# Side-chain swaps in a nanobody against Cas2

The target is the bacterial CRISPR-associated endoribonuclease Cas2: MLVIVCYDVNTETREGRRRLRRVAKLCEATGQRVQKSVFECQIDLAQLETLERKLRAEIEETQDCLRIYRLPDTRGAEVREYGHFKAVDFEGPLVL

The starting nanobody, numbered sequentially along its chain, is: EVQLLESGGGEVQPGGSLRLSCAASGFTISDYALSWYRQAPGKQREWVSTIMSLGSTYYAESVKGRFTISRDNAKNTLYLQMSSLRAEDTAVYYCAAAKFDPETMELSLYWGQGTLVTVKP

Predicted starting complex, target first:
Amino acid sequence: MLVIVCYDVNTETREGRRRLRRVAKLCEATGQRVQKSVFECQIDLAQLETLERKLRAEIEETQDCLRIYRLPDTRGAEVREYGHFKAVDFEGPLVL
Amino acid sequence: EVQLLESGGGEVQPGGSLRLSCAASGFTISDYALSWYRQAPGKQREWVSTIMSLGSTYYAESVKGRFTISRDNAKNTLYLQMSSLRAEDTAVYYCAAAKFDPETMELSLYWGQGTLVTVKP
């Protein structure tokens, strides 16, 4: 299935920059970066469950946001969201 | 004003070929992940193929080696070349386009209306 992963990690702190690096590495191992903080992944359900679990373990939900779109067999996308996106530009600096 | 319009469906004999087209209007496909889905009567919709925004292609196991996904950015059109068609390929075929839009912070997702492919016994 096609999965689109979007994240917004607060990098105001050193810990936040570490989280960003770890989140990006998980996504790079699974799919292709298409925007600064957006990945397209072609994976099965088991791979998605593993990726989701690992990403949730890395983010801080009070500071970060993770959104996972699953493009299923239906006309709608299934979405799961953890945290809340702030007015943060996805075009900001990439810290790895 | 945004539209995906499939064409090229029809009736074919087993072992035949068809080329499906999906013309986009109201947006440019170049930054989108593009997919084909199909739904046979009485069955759930199934994923057929994807061409990712960076060009990587993926196929369902049931169509691998027989179907080829491609795009033509100059014509703003997605294609599915189908070969060695079988009775089980009979379905309505849908195209889809998806992109995360950083301006709206939402997924842009568009679906076509479908084109019928019938492989006669």

Nothing here is measured in a lab; every structure and every outcome is a computed prediction.

1. Is predicted binding impaired by p.Phe100Trp? In the binder's CDR3 loop, Phe100 rests against target Cys6, Val38, Tyr69 and Phe90 and makes a backbone hydrogen bond to Gln35. Yes, it is severely impaired, and the starting design remains the current lead. No reliable complex emerges, perhaps because tryptophan's double ring is too bulky for this hydrophobic patch.

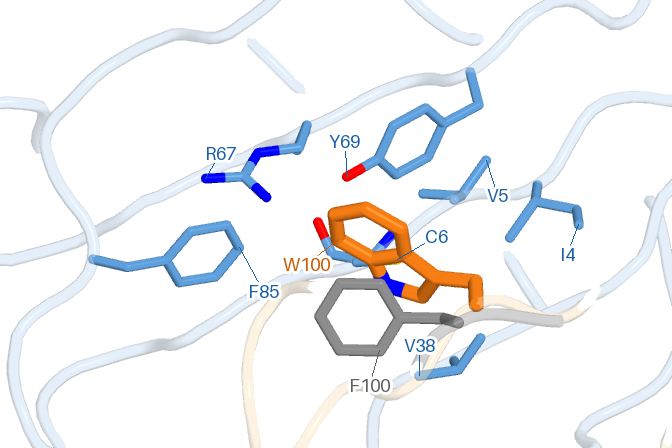
The p.Phe100Trp swap overlaid on the earlier pose near target Cys6, Val38 and Tyr69, with the old side chain gray, the new one orange and target residues blue. The close-ups each come from a single predicted structure, whose polar contacts are dashed; the description keeps to bonds found in a majority of the models.

2. Would p.Pro102Ala, which replaces a CDR3 proline lying against target Phe90, be predicted to bind better or worse than the current lead? Better, by prediction, and the swap is carried forward. Ala102 touches target Glu91 instead. Proline restricts the backbone, so removing it may let the loop settle more comfortably.

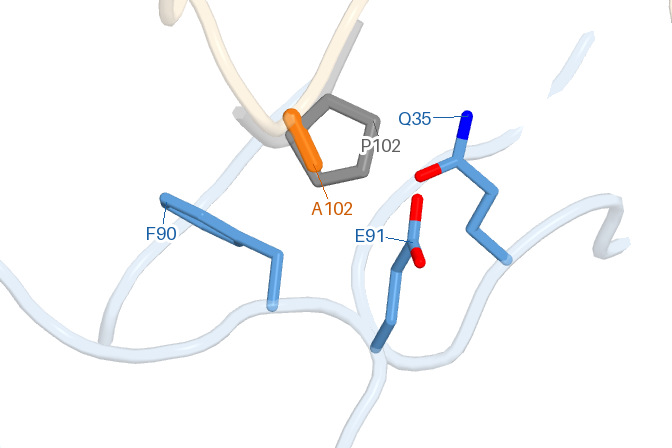
The p.Pro102Ala swap beside target Gln35, Phe90 and Glu91.

3. Say we put p.Ser53Thr into CDR2, where the serine hydrogen-bonds to target Glu40 through both backbone and side chain. Gain, loss or no real change? A predicted gain, giving a new lead. Thr53 keeps those bonds and reaches target Val34, plausibly through its extra methyl group. Nearby, binder Leu54 lets go of Val34, while binder Met52 picks up target Leu2.

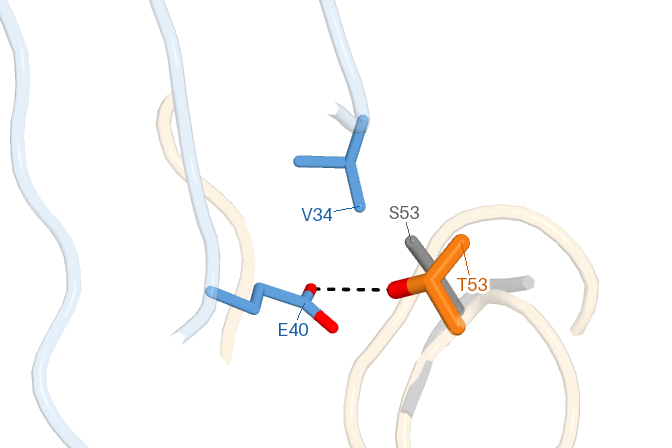
The p.Ser53Thr swap beside target Val34 and Glu40.

4. Is modelled binding diminished by p.Leu107Arg, at a CDR3 leucine that leans on target Tyr69 and Leu71? Yes, greatly, in the prediction, so the lead stands. The variant cannot be placed with confidence. A likely reason is that these nonpolar contacts offer little to compensate for taking arginine's charge out of water.

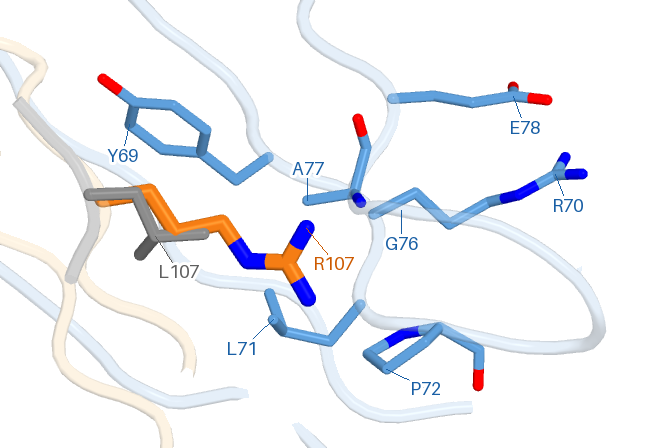
The p.Leu107Arg swap overlaid on the earlier pose near target Tyr69 and Leu71.

5. Briefly, what does p.Leu109Gln do, given that this CDR3 leucine only grazes target Leu71, Pro72, Gly76 and Ala77? It sharply impairs predicted binding and is dropped. There is no dependable structure, and such light contacts hardly explain so large a loss. A polar amide may be unwelcome here, or the leucine may support the loop's shape.

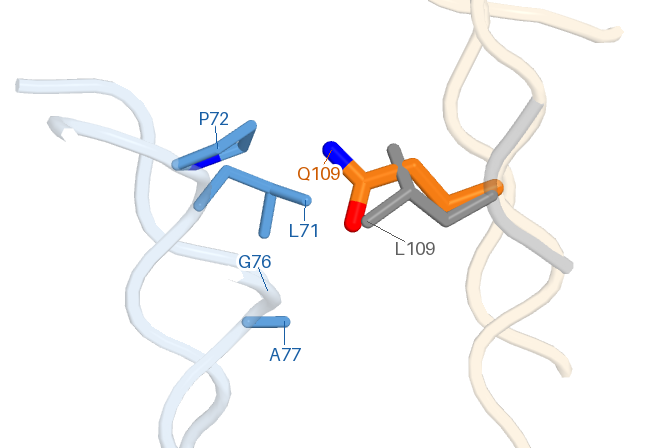
The p.Leu109Gln swap overlaid on the earlier pose near target Leu71, Pro72, Gly76 and Ala77.

6. Is the target expected to be bound less tightly after p.Phe100Asn/p.Met105Ile/p.Leu107Asn? In CDR3, Phe100 covers target Cys6, Val38 and Tyr69, Met105 meets target Phe85 and bonds through its backbone to Arg67, and Leu107 sits on target Tyr69 and Leu71. Yes, far less tightly, as computed, and the lead is unchanged. No convincing complex forms. Replacing hydrophobic contacts with asparagines is a plausible cause, though this round cannot apportion blame.

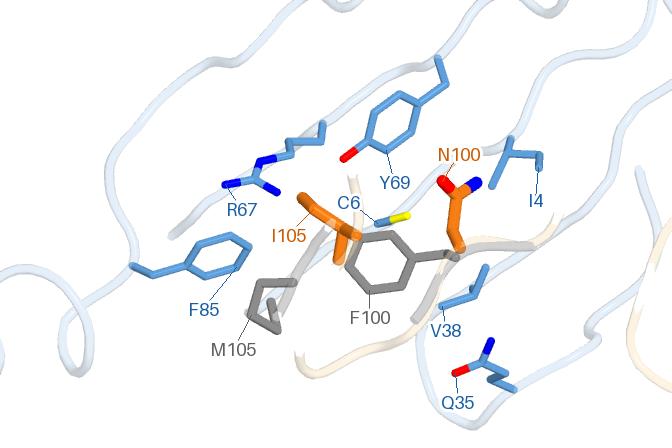
The p.Phe100Asn/p.Met105Ile swaps overlaid on the earlier pose near target Cys6, Val38, Arg67 and Phe85.

7. Is computed binding impaired by p.Ala33Asn/p.Met105Tyr/p.Leu107Phe? Ala33 in CDR1 brushes target Leu2 and Glu40, while binder Met105 and Leu107 lie along target Arg67, Tyr69, Leu71 and Phe85. Yes, the predicted loss is large, and none of the swaps is kept. The binder's placement becomes uncertain. Every side chain involved grows, so crowding is possible at any of these sites.

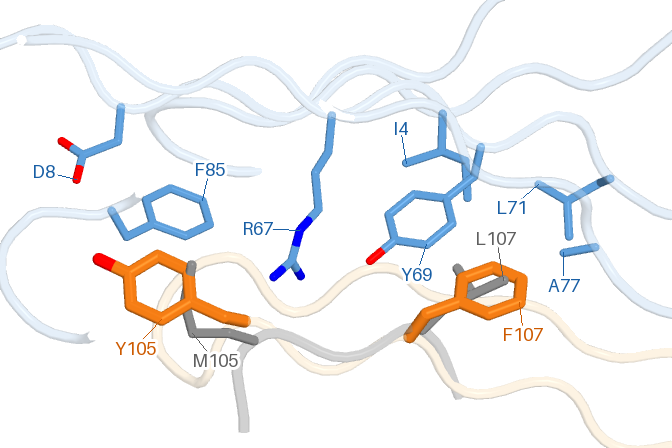
The p.Met105Tyr/p.Leu107Phe swaps overlaid on the earlier pose near target Arg67, Tyr69, Leu71 and Phe85.

8. Would p.Thr53Lys/p.Tyr58Ser/p.Phe100Met be expected to bind better or worse than the current lead? In CDR2, Thr53 bonds to target Glu40 and Tyr58 rests on target Gln42, while binder Phe100 occupies the hydrophobic patch. Far worse, the prediction says, so the lead holds. No trustworthy arrangement is found. Lysine might seem a natural partner for Glu40, but it gives up threonine's short hydroxyl-bearing side chain, which may matter; the other swaps could also contribute.

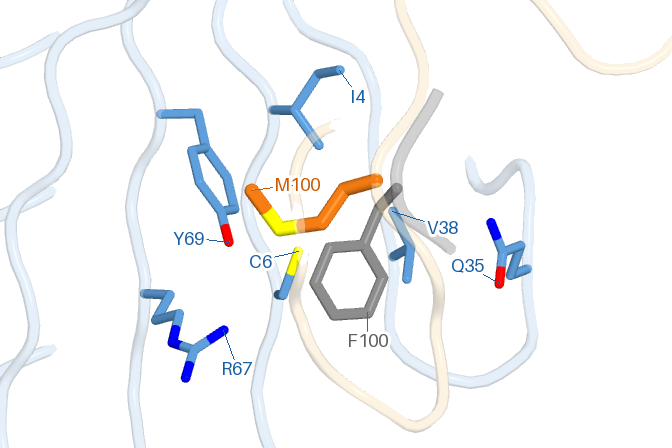
The p.Phe100Met swap overlaid on the earlier pose near target Cys6, Val38 and Tyr69.

9. Say we introduce p.Ala33His/p.Leu107Tyr/p.Leu109Met. Binder Leu107 presses on target Tyr69 and Leu71, whereas binder Ala33 and Leu109 only skim the surface. Gain, loss or no real change? A heavy predicted loss, and the variant is set aside without a credible complex to inspect. As in round 7, Ala33 is enlarged, which hints at limited room there without establishing it.

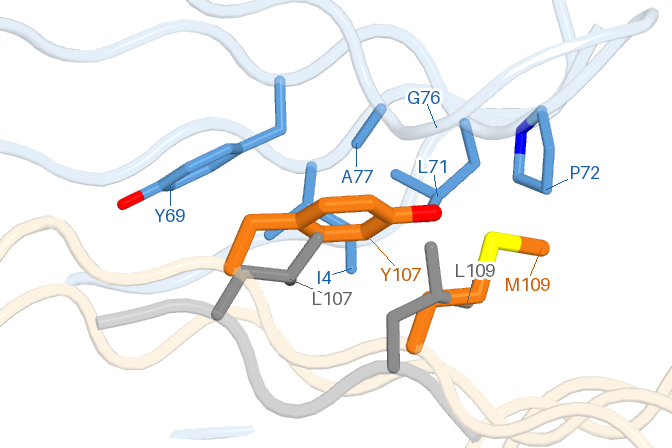
The p.Leu107Tyr/p.Leu109Met swaps overlaid on the earlier pose near target Tyr69, Leu71 and Pro72.

10. Is modelled binding diminished in p.Tyr58Ser/p.Lys99Arg/p.Phe100Val? Binder Tyr58 lies against target Gln42, Lys99 in CDR3 scarcely reaches target Gln35, and Phe100 covers target Cys6, Val38 and Tyr69. No, predicted binding is enhanced, and all three swaps enter the lead. Ser58 adds a hydrogen bond to Gln42, Arg99 stays peripheral, and Val100 keeps the ring's partners while adding target Ile4. Binder Ala102 also gains a backbone hydrogen bond to Gln35. Compact valine may seat the loop better, but no single swap can claim the credit. Notice that p.Tyr58Ser also appears in round 8: a losing combination does not condemn each member.

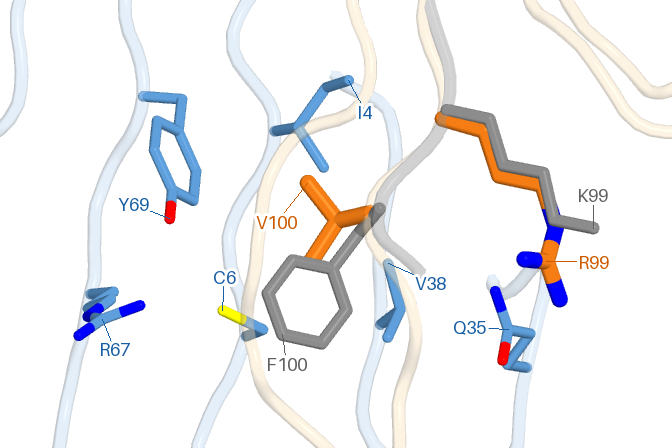
The p.Lys99Arg/p.Phe100Val swaps beside target Ile4, Cys6, Gln35, Val38 and Tyr69.

11. Briefly, what about p.Leu107Asn, where the binder's leucine lies on target Tyr69 and makes a backbone hydrogen bond to it? It badly impairs modelled binding, so leucine stays. No reliable pose remains. Asparagine is similar in size and could offer the same backbone bond, which suggests that the nonpolar side chain is what counts.

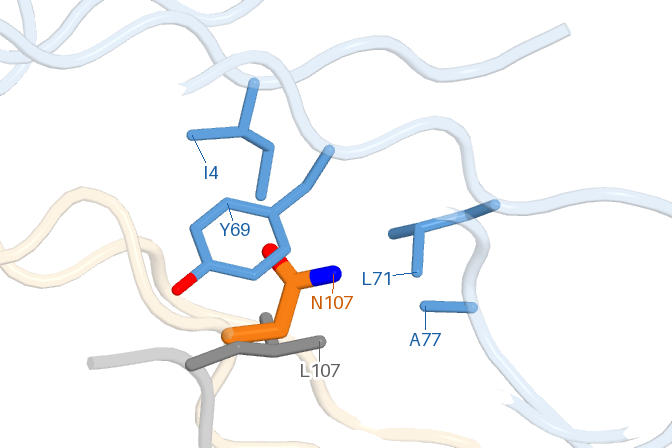
The p.Leu107Asn swap overlaid on the earlier pose near target Ile4, Tyr69 and Leu71.

12. Is the target expected to be held less tightly after p.Thr53Arg/p.Asp101Leu/p.Leu107Tyr? Binder Thr53 engages target Val34 and Glu40, Asp101 in CDR3 just brushes target Gln35, and Leu107 holds target Tyr69. Yes, much less tightly, by prediction, and the lead carries on. The complex is too uncertain to read. As in round 8, a long cation displaces threonine and may not fit, though its effect is not isolated.

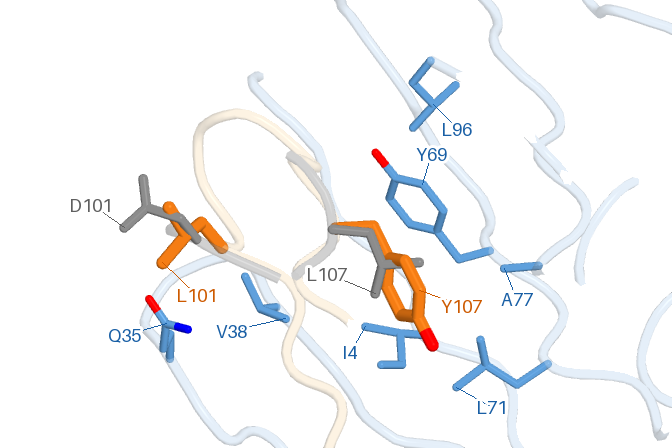
The p.Asp101Leu/p.Leu107Tyr swaps overlaid on the earlier pose near target Gln35, Tyr69 and Leu71.

13. Is computed binding impaired by p.Ser56Pro/p.Leu107Tyr/p.Leu109Phe? Ser56 in CDR2 hydrogen-bonds to target Gln32, binder Leu107 bonds to target Tyr69, and Leu109 skims target Leu71 and the following loop. Yes, predicted binding falls, and the swaps are discarded. Pro56 touches Gln32, Tyr107 lies on Tyr69 and Leu71, and Phe109 meets target Pro72. The hydrogen bonds from positions 56 and 107 are gone, which may explain the cost. Still, tyrosine can be accommodated at 107, so it need not account for rounds 9 and 12 alone.

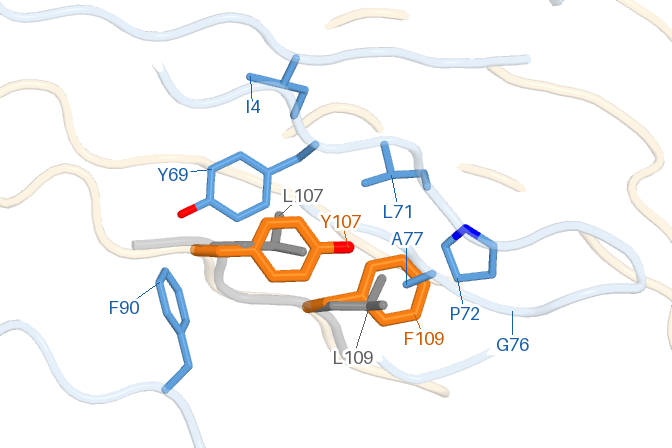
The p.Leu107Tyr/p.Leu109Phe swaps beside target Tyr69, Leu71 and Pro72.

14. Would p.Met52Leu/p.Ser58Tyr/p.Ser108His be expected to bind better or worse than the current lead? Met52 in CDR2 spans target Leu2, Gln32, Glu40 and Gln42, binder Ser58 bonds to Gln42, and Ser108 in CDR3 has no lasting target contact. Neither: the prediction is about the same, and the lead is retained. Leu52 keeps only Glu40, Tyr58 touches Gln42 without the bond, and His108 remains unengaged. New packing elsewhere, including binder Leu107 on target Leu71, may offset the losses.

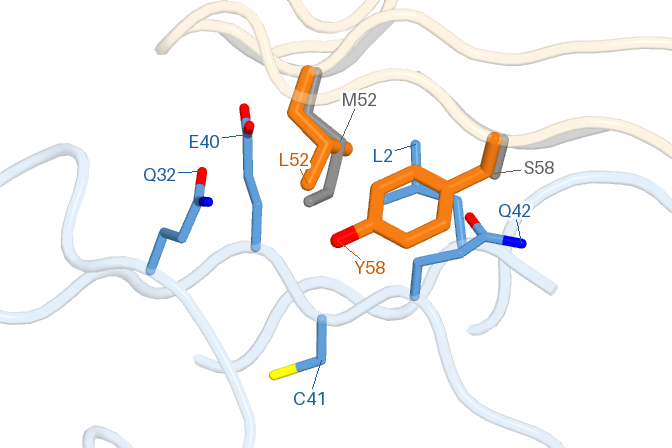
The p.Met52Leu/p.Ser58Tyr swaps beside target Leu2, Gln32, Glu40 and Gln42.

15. Say we make p.Thr50Arg, at a CDR2 threonine in faint contact with target Gln42. Gain, loss or no real change? A large computed loss, so threonine stays. The variant finds no convincing placement. Light contact need not mean spare room, and a long, charged side chain probably cannot be housed here.

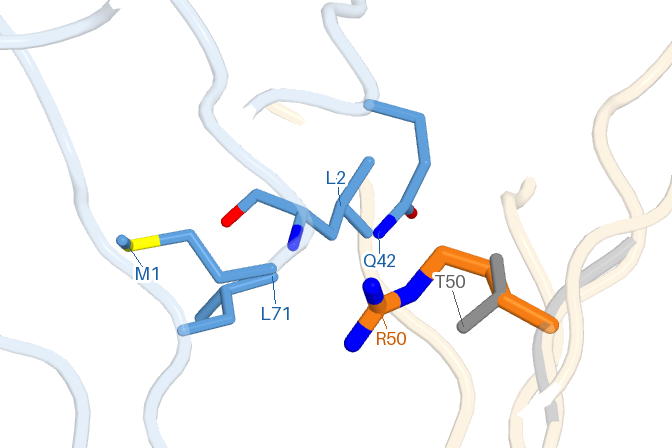
The p.Thr50Arg swap overlaid on the earlier pose near target Met1, Leu2, Gln42 and Leu71.

16. Is modelled binding diminished by p.Thr50Val, at that same binder position beside target Gln42? No, it is predicted to be about the same, and the lead does not change. Val50 lightly brushes target Leu2 and Gln42. Valine has threonine's shape without its hydroxyl, so size seems to matter more here than hydrogen bonding.

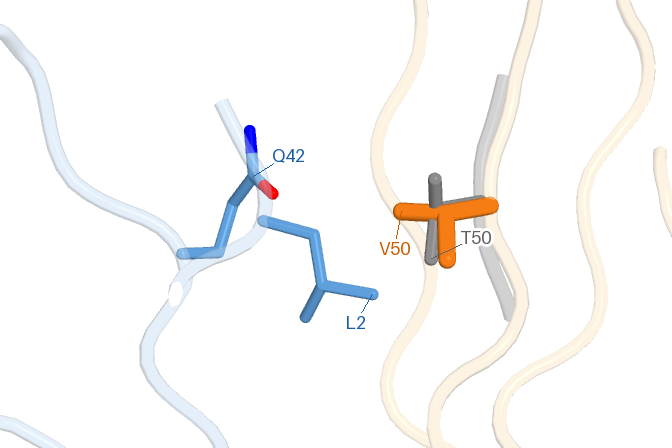
The p.Thr50Val swap beside target Leu2 and Gln42.

17. Briefly, what comes of p.Ser56His, which replaces the binder serine bonded to target Gln32? No real effect on predicted binding, and the swap is not adopted. His56 rests against Gln32 without the hydrogen bond, and binder Leu109 gains contact with target Gly76. That bond looks replaceable, so its loss alone is unlikely to explain round 13.

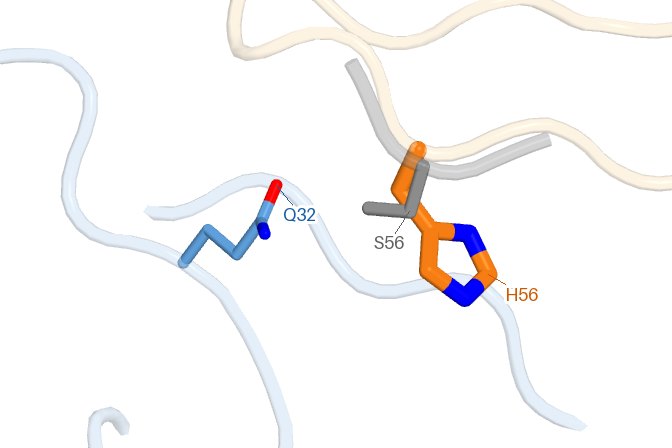
The p.Ser56His swap beside target Gln32.

18. Is the target predicted to be bound less tightly after p.Leu54Ile/p.Ser56Val/p.Ser58Lys? In CDR2, Leu54 touches target Gln32, Ser56 bonds to it, and Ser58 bonds to target Gln42. Yes, less tightly, as modelled, and the lead stays. The new side chains touch the same glutamines without hydrogen bonds, while binder Met52 loses target Leu2 and binder Val100 loses target Val38. Each serine's bond appears dispensable in an earlier round, so the cost may come from accumulated losses.

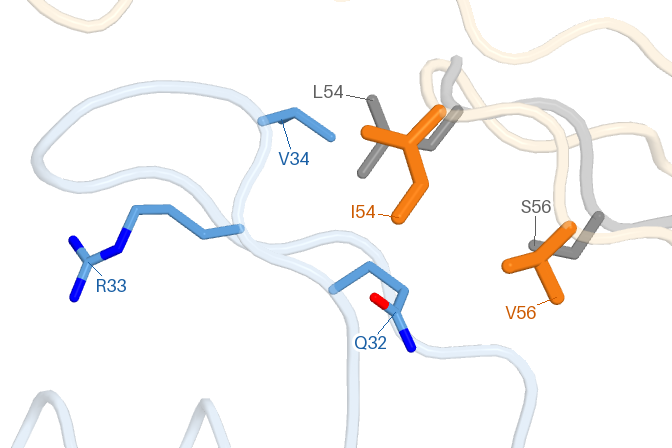
The p.Leu54Ile/p.Ser56Val swaps beside target Gln32, Arg33 and Val34.

The best design overall is the lead from round 10, predicted to bind far better than the start. It carries p.Ser53Thr/p.Tyr58Ser/p.Lys99Arg/p.Phe100Val/p.Pro102Ala and reads: EVQLLESGGGEVQPGGSLRLSCAASGFTISDYALSWYRQAPGKQREWVSTIMTLGSTSYAESVKGRFTISRDNAKNTLYLQMSSLRAEDTAVYYCAAARVDAETMELSLYWGQGTLVTVKP

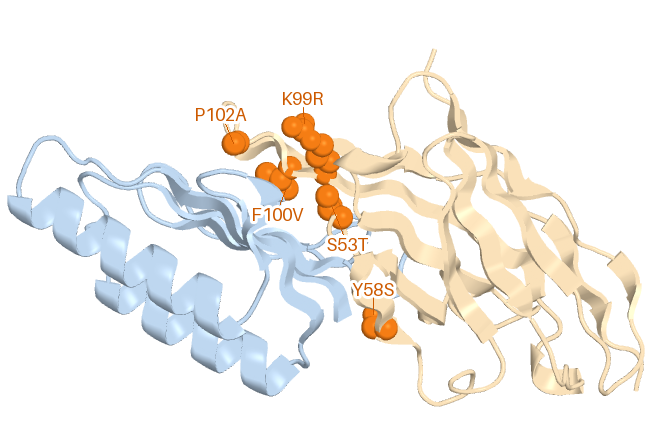
The whole final complex, with the target pale blue, the binder pale orange and side chains that differ from the start as orange spheres.

So what does Cas2 want from a binder? In CDR3, the predictions favor moderately sized hydrophobic side chains against the target's strands: Val100 on target Ile4, Cys6, Val38 and Tyr69, Met105 around target Cys6 and Arg67, and Leu107 on Tyr69. They also favor alanine over proline at 102 and, despite its light contacts, leucine at 109. Backbone hydrogen bonds tie this loop to target Gln35, Arg67 and Tyr69, and binder Glu106 adds a salt bridge to Arg67.

In CDR2, they favor threonine at 53, offering a hydroxyl to target Glu40 and nonpolar contact to Val34, and a compact residue at 50. Binder positions 52, 56 and 58, around target Gln32 and Gln42, tolerate some variation. The framework completes the modelled interface, with Tyr37 and Arg45 on target Asp73, Trp47 on Gln42 and Trp111 on Arg75.

The clearest things to avoid in the binder, by prediction, are tryptophan at 100, arginine or asparagine at 107, glutamine at 109 and arginine at 50. Larger residues at 33 and long cations at 53 are also suspect, though they appear only alongside other swaps.